# Tuning a minibinder against an Smr domain-containing protein

The target is an Smr domain-containing protein from Acetobacteraceae: MPIPADSTDPHSPTDAAMTLLTRPARIHAILRQSSEHDGGLLDAVGASTEDRVLVVGGSTADLLCASVRRGCRAATGVCRAPAHPDAAEVVLAPRVASLEQAEEIACCARKALRQGSHEGRLAMRLRGAHPRHLARRLVSRLQALGYARLRLRHGAGQALVITGRFPVLSPVA

The binder is a 66-residue minibinder, and its starting sequence is: SRRYLEVEYYDGGILVLVIFIEIADDGKIDPRVNIDPDGMTEEAVEILRKVLAVLEEMAEERAAAQ

Folding the sequences together gives this model.
């Protein structure tokens, strides 16, 4: 059962009320720790002021904020992978828990990165029970989609991040 | 020589929130916010609050550097 943020639950006796009073501080510490590491996805792909950043999936706020602080050209958050994304040079997925979700995001990201003005980059933070298993399966799928220089790195805690690059297909002017 | 950056948030393909950020040469930061009030989800509110807080921090940092 997740910790309820608005827990005035009548099933919670006085001891539970004391526990509830300390739960918000614990939740804040966990969320603060998580947001302190979201800039890590931008670091992992070398995002800069020349990049348009697309963030796909839930919990987009921290990466959008980190993109602003970094001075990126644009930062767009979407709760689900759109069928027709706008151009981007960087695509970030902070919460990827399944191969199906990862493939959907990677296909969307490919469409955005193909439109980019320079070499595209993708980063996915892998979640769930078996993120290394997910990563192994995902490497071959990303290669098939045209991603190159795939890397796995450990973030803070046990977060596993896969990054890749997408070559520029735009004609040279 | 002003710099611009834009934050957008889409929910279900609908543009819910735009924060257009103008940064002047003197370091002043001027955010302009456009909201679809029907689309103000918890995520959109969180984005707005956090981006404005970051811009305030950036403005303080730029003032201190001058």
């Amino acid at each position: 059962m997740p910790i309820p943020a608005d827990s005035t639950d009548p099933h919670s006796p006085t001891d539970a009320a004391m526990t509830l009073l300390t739960r918000p501080a614990r939740i804040h510490a966990i969320l603060r720790q998580s947001s302190e590491h979201d800039g890590g996805l931008l670091d992992a792909v070398g995002a800069s002021t020349e990049d348009r950043v697309l963030v796909v999936g839930g919990s987009t706020a921290d990466l959008l904020c980190a993109s602003v602080r970094r001075g990126c050209r644009a930062a767009t958050g979407v709760c689900r992978a759109p069928a027709h994304p706008d151009a981007a040079e960087v695509v970030l997925a902070p919460r990827v828990a399944s191969l199906e979700q990862a493939e959907e995001i990677a296909c969307c990201a490919r469409k955005a990165l193909r439109q980019g003005s320079h070499e595209g980059r993708l980063a996915m933070r892998l979640r769930g029970a078996h993120p290394r298993h997910l990563a192994r399966r995902l490497v071959s799928r990303l290669q098939a989609l045209g991603y190159a220089r795939l890397r796995l790195r450990h973030g803070a805690g046990q977060a596993l991040v896969i990054t890749g690059r997408f070559p520029v297909l735009s004609p040279v002017a | 020589s002003r710099r611009y950056l834009e934050v957008e948030y889409y929910d279900g393909g609908i543009l819910v929130l735009v924060i257009f950020i103008e940064i002047a040469d003197d370091g002043k930061i001027d955010p302009r916010v456009n909201i679809d009030p029907d689309g103000m989800t918890e995520e959109a509110v969180e984005i707005l609050r956090k981006v404005l807080a970051v811009l305030e921090e950036m403005a303080e940092e730029r003032a201190a550097a001058q």

The structures and outcomes below are all computed: a model predicts each interface and scores it, and nothing has been measured in a lab.

The site on the target combines a helical stretch from Thr60 to Arg69, a neighboring strand from Ala74 to Val78, and nearby loop residues such as Gly71, Cys72, Arg73 and Asp86. It is greasy in places (Ala61, Leu64, Val68) and charged in others (Asp62, Arg69, Asp86).

The binder meets it with two elements. Its first strand pairs with the target's strand through backbone hydrogen bonds from Glu6, Glu8 and Tyr10. Its helix lies against the target's helix, with Ile47 and Val54 on greasy ground, Lys50 paired with Asp62, and Glu57 and Glu61 paired with Arg69. Each variant below changes one or two binder residues in the running best, which at first is the starting design.

1. Checked in silico, E43F looks like a binder downgrade, and a large one. Residue 43 sits on the binder's helix, where the Glu side chain hydrogen-bonds to Thr60 of the target, including its backbone. With Phe there, the model no longer settles on a trustworthy placement, so there are no new contacts to read. A likely reason is that Phe's side chain cannot form hydrogen bonds like those Glu made. The starting design remains the running best.

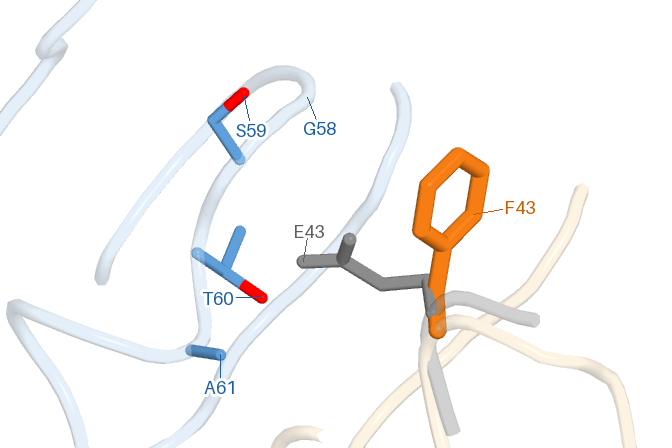
E43F, with the old side chain in gray, the new one in orange and the target's Gly58, Ser59, Thr60 and Ala61 in blue. Only one of the repeated predictions is pictured each time, with dashes for its possible hydrogen bonds; some don't hold up in repeat predictions, and the text doesn't count them.

2. Applied to this binder, V54I is predicted to be strongly detrimental to binding the target. Val54 is on the helix, resting against the target's Cys65 and Arg69. Ile is just as greasy and only slightly larger, yet the variant has no reliable predicted pose. The extra bulk may be unwelcome, but the contacts don't show why so small a mutation costs so much. Val54 stays.

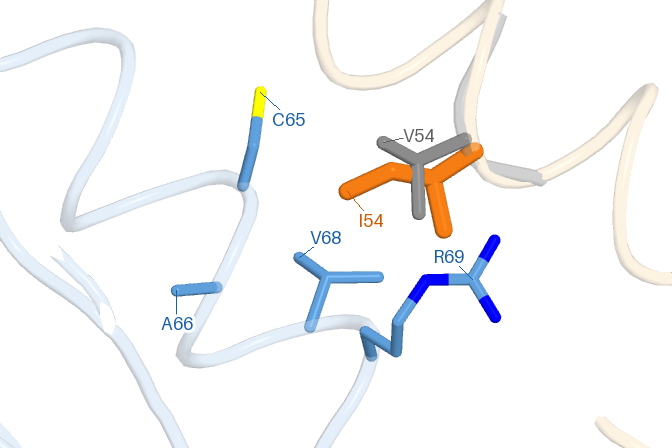
V54I, shown with the target's Cys65, Ala66, Val68 and Arg69.

3. Note the pair E57G and E61L, expected to weaken the complex with the target. Both Glu residues sit toward the end of the helix and form salt bridges with the target's Arg69. Neither replacement holds a steady contact, and Met58 of the binder also loses its packing on Arg69, while Glu6 loses a backbone hydrogen bond to Arg73. Losing two negative charges beside an Arg plausibly hurts, though the pair can't say which mutation matters more. Neither is kept.

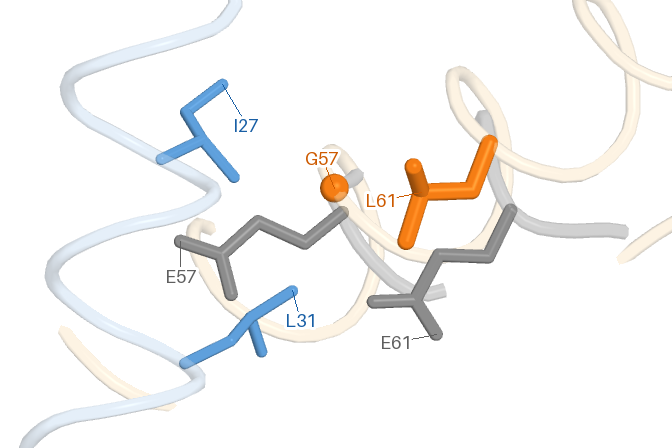
E57G and E61L, shown with the target's Ile27 and Leu31.

4. Checked in silico, K50R looks like a binder upgrade. Lys50, mid-helix, pairs with the target's Asp62 and packs against Cys65. Arg keeps the salt bridge, adds a hydrogen bond to Ser34, and packs against Leu31, Ala61 and Asp62. Nearby, Tyr9 and Ile47 of the binder gain contact with Thr60, although Ile21 loses Val68 and Glu43 loses one hydrogen bond to Thr60. Arg is larger than Lys and can form more hydrogen bonds, which probably helps it here. K50R is carried forward, so the running best now has Arg50.

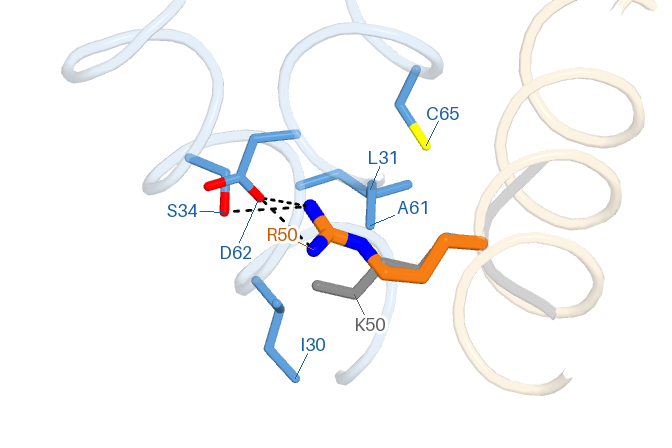
K50R, shown with the target's Ile30, Leu31, Ser34, Ala61, Asp62 and Cys65.

5. Applied to this binder, Y9G together with E60A is predicted to be severely detrimental to binding the target. Tyr9, on the first strand, packs against the target's Thr60 and Gly77; Glu60, on the helix, has no steady contact with the target. The variant gives no dependable pose. Gly has no side chain to replace the Tyr ring, which may be the larger loss, but the two mutations were made together and can't be separated. Both are dropped.

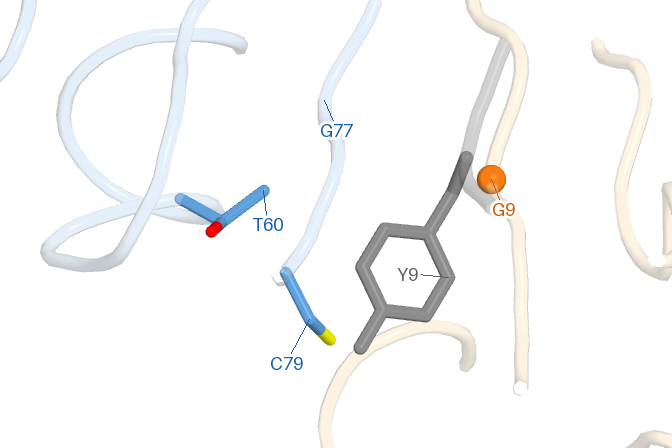
Y9G, shown with the target's Thr60, Gly77 and Cys79.

6. Note R3L, expected to weaken the complex with the target. Arg3 lies near the start of the first strand, and its side chain hydrogen-bonds to the backbone of the target's Gly71. Leu at this position finds no steady partner. The simplest reading is that a greasy side chain can't replace that hydrogen bond. Arg3 stays in the running best.

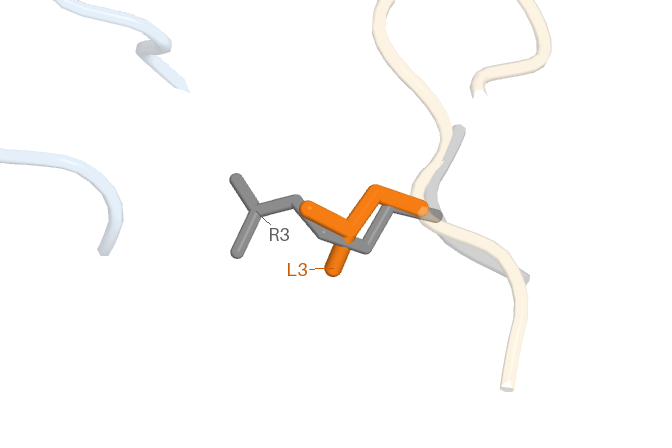
R3L, the old side chain in gray and the new one in orange, with no target residue close enough to be drawn.

7. Checked in silico, E57Q looks like a wash. In the running best, Glu57 forms a salt bridge with the target's Arg69 and touches His28. Gln, similar in size but uncharged, hydrogen-bonds to Arg69 instead and no longer touches His28. The retained polar link to Arg69 may be enough to offset the lost charge. With no predicted gain, Glu57 stays.

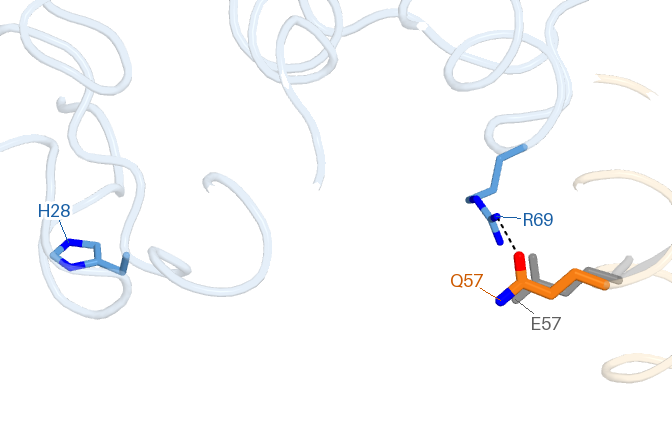
E57Q, shown with the target's His28 and Arg69.

8. Applied to this binder, I47Q is predicted to be highly detrimental to binding the target. Ile47 sits on the helix and packs against the target's Thr60, Ala61 and Leu64. Once Gln takes its place, the model can't place the binder with confidence. A polar side chain is probably a poor match for a mostly greasy patch. Ile47 is retained.

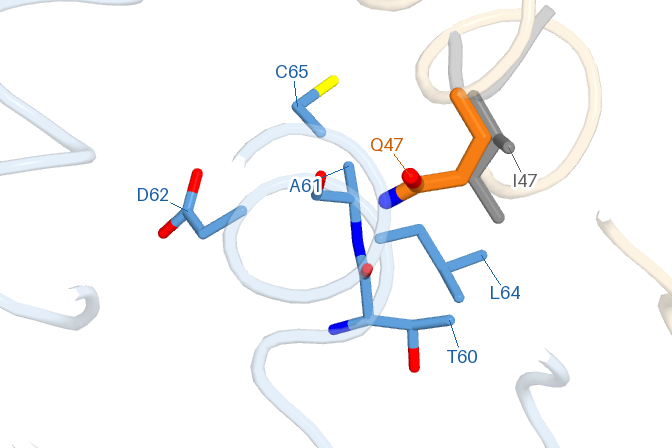
I47Q, shown with the target's Thr60, Ala61, Asp62, Leu64 and Cys65.

9. Note L5F, expected to weaken the complex with the target by a wide margin. Leu5, on the first strand, packs against the target's Val68, Cys72 and Arg73. Phe still reaches Val68 and Arg73, but loses Cys72, and the whole binder moves. Glu6 gives up a backbone hydrogen bond to Arg73 and Met58 leaves Val68, while Val7 gains Leu64. The larger aromatic ring may simply not fit without that movement. Leu5 remains.

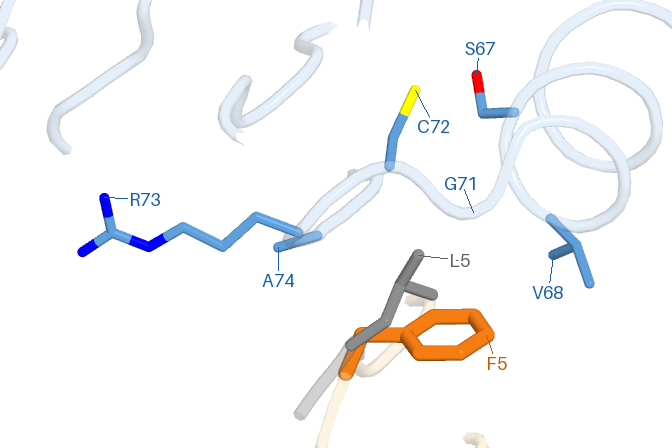
L5F, shown with the target's Ser67, Val68, Gly71, Cys72, Arg73 and Ala74.

10. Checked in silico, E8D looks like a wash. Glu8 is on the first strand, with backbone hydrogen bonds to Ala75 and Gly77 and its side chain against Thr76. It also places a negative charge close to the target's Asp86, an unfavorable pairing. Asp keeps the backbone bonds and the Thr76 contact and, being shorter, is no longer listed near Asp86; Val54 loses Val68. The residue is still acidic, which may be why little changes. Glu8 stays for now.

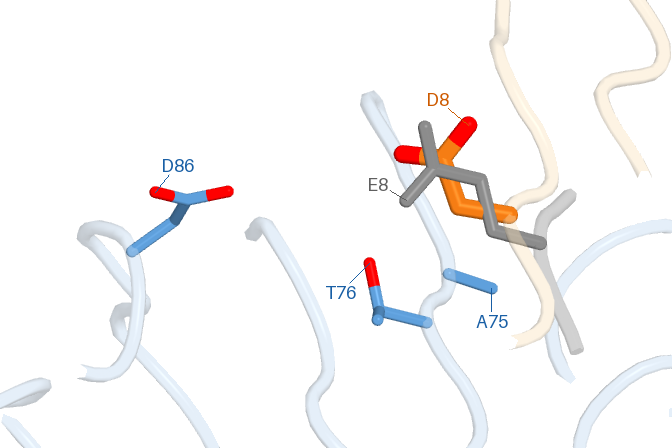
E8D, shown with the target's Ala75, Thr76 and Asp86.

11. Applied to this binder, R50M is predicted to be detrimental to binding the target. Arg50 came in with an earlier variant and holds Asp62 by a salt bridge and Ser34 by a hydrogen bond. Met still packs against Leu31 and Ala61, and adds Cys65, but it carries no charge and can't replace either polar link. That loss is the likely cause. Arg50 is kept.

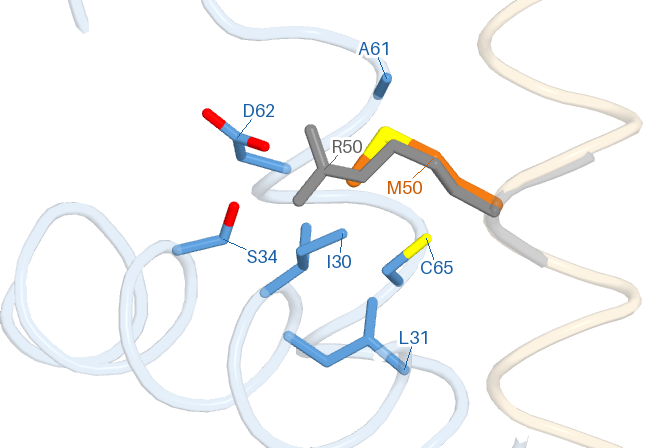
R50M, shown with the target's Ile30, Leu31, Ser34, Ala61, Asp62 and Cys65.

12. Note E6D together with L55I, expected to leave the complex with the target about unchanged. Residue 6 is on the first strand and meets Arg73 and Ala75 through its backbone, and those bonds survive the change to Asp. Leu55, on the helix, packs against Val68, whereas Ile makes only slight contact there. The pose also shifts, and the contacts don't show what balances what. Neither mutation is adopted.

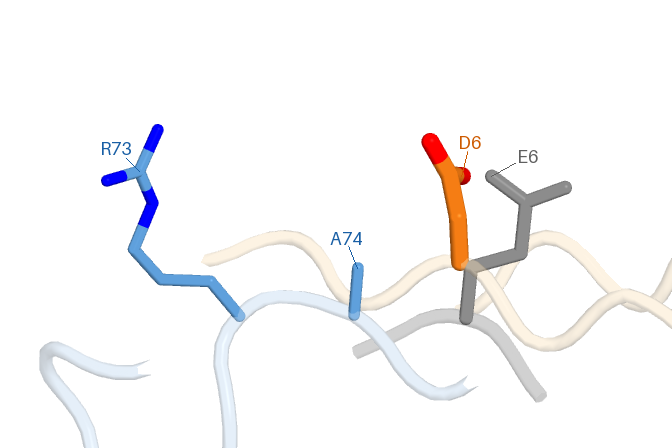
E6D, shown with the target's Arg73 and Ala74.

13. Checked in silico, I47L looks like a binder downgrade, and a large one. Leu is as greasy as Ile47 and the same size, differing only in where it branches. It keeps Ala61 and Leu64 but loses Thr60, Tyr9 loses Thr60 too, and the pose shifts. Side-chain shape, not just greasiness, seems to matter at this spot. Ile47 stays once more.

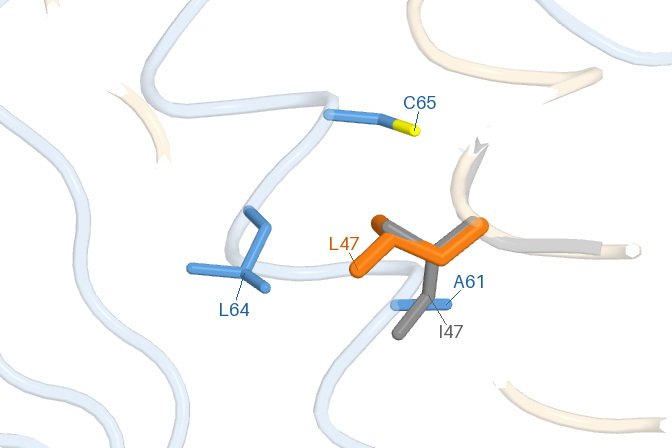
I47L, shown with the target's Ala61, Leu64 and Cys65.

14. Applied to this binder, E8R is predicted to be beneficial for binding the target. Glu8 sits uncomfortably near the target's Asp86. Arg reverses the charge and forms a salt bridge with Asp86, adds a hydrogen bond to Thr76, and keeps the backbone bonds to Ala75 and Gly77. Ile21 gains Val68, while Leu5 loses Arg73 and Val54 loses Val68. Turning a repulsion into an attraction is the probable reason. E8R joins K50R in the running best.

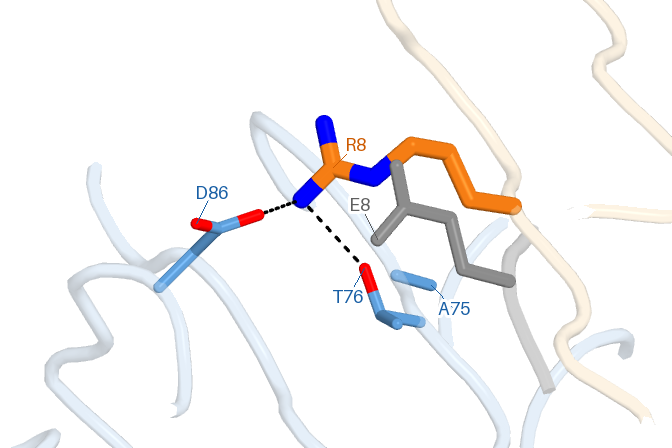
E8R, shown with the target's Ala75, Thr76 and Asp86.

15. Note L5Q together with E6V, expected to strengthen the complex with the target. Leu5 packs against Val68, Gly71 and Cys72. Gln5 stays against Gly71 and uses its side chain to hydrogen-bond to the backbones of Val68 and Cys72. Residue 6 keeps its backbone bonds to Arg73 and Ala75 as Val. The new Gln contacts may contribute, but the mutations arrived together, so neither earns the credit alone. Both are carried forward.

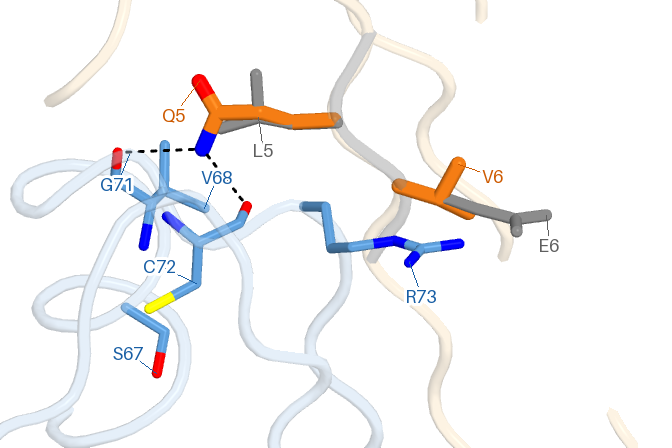
L5Q and E6V, shown with the target's Ser67, Val68, Gly71, Cys72 and Arg73.

16. Checked in silico, V7Y looks like a binder downgrade, again a large one. Val7, on the first strand, packs against the target's Leu64. Tyr gains plenty: hydrogen bonds to the backbones of Ser67 and Cys72, and packing on Ser67, Val68 and Ala75. Yet the pose shifts, Gln5 loses its hydrogen bonds to Val68 and Cys72, and Ile47 loses Leu64. The much bulkier Tyr probably displaces contacts the binder already had. Val7 stays.

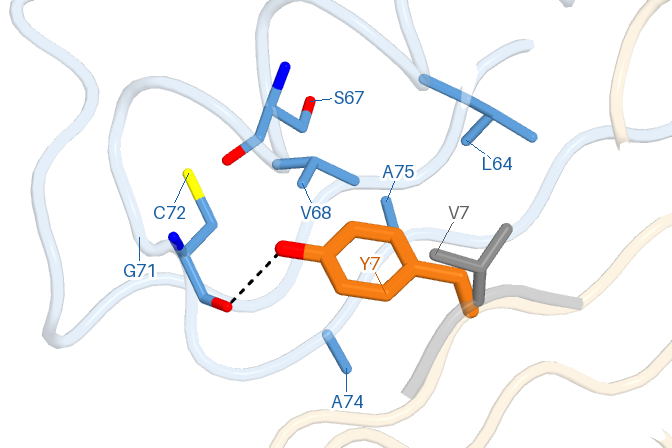
V7Y, shown with the target's Leu64, Ser67, Val68, Gly71, Cys72, Ala74 and Ala75.

The overall best is therefore the design from the fifteenth variant, which carries L5Q, E6V, E8R and K50R: SRRYQVVRYYDGGILVLVIFIEIADDGKIDPRVNIDPDGMTEEAVEILRRVLAVLEEMAEERAAAQ

It is predicted to bind far better than the starting design, with a confidently modeled interface. Arg50 still pairs with Asp62, and Glu57 with Arg69. The Arg8 salt bridge to Asp86 is not among its listed contacts, so that link is less certain than the backbone bonds around it.

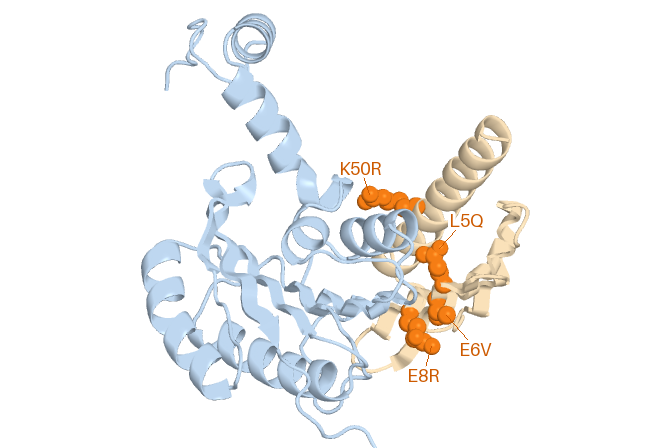
The whole final complex, with the target in pale blue, the binder in pale orange, and the side chains that differ from the start as orange spheres.

What does this target want from a binder? The predictions favor a strand that pairs with the target's Arg73 to Gly77 stretch, backed by a helix on Thr60 to Arg69.

On the strand, position 3 favors Arg over Leu, to reach Gly71. Position 5 does poorly with Phe and well with Gln, though Gln was tested only alongside Val6. Position 7 favors a small, greasy Val over a bulky Tyr. Position 8, near Asp86, favors a positive charge; shortening the acid changes little. Tyr9 is probably worth keeping, though its only test came with a second mutation.

On the helix, position 47 wants Ile specifically, since neither Gln nor Leu replaces it. Position 50 wants a positive charge facing Asp62, with Arg favored over Lys and Met. Val54 tolerates no extra bulk in the one test made. Position 57 needs a polar partner for Arg69, and Glu or Gln will serve. Glu43 is best not swapped for Phe.

Avoid negative charge near Asp86, polar side chains against Ala61 and Leu64, and large aromatic rings at positions 5 and 7. New contacts are no guarantee either: a mutation that adds several can still lose out if it shifts the pose.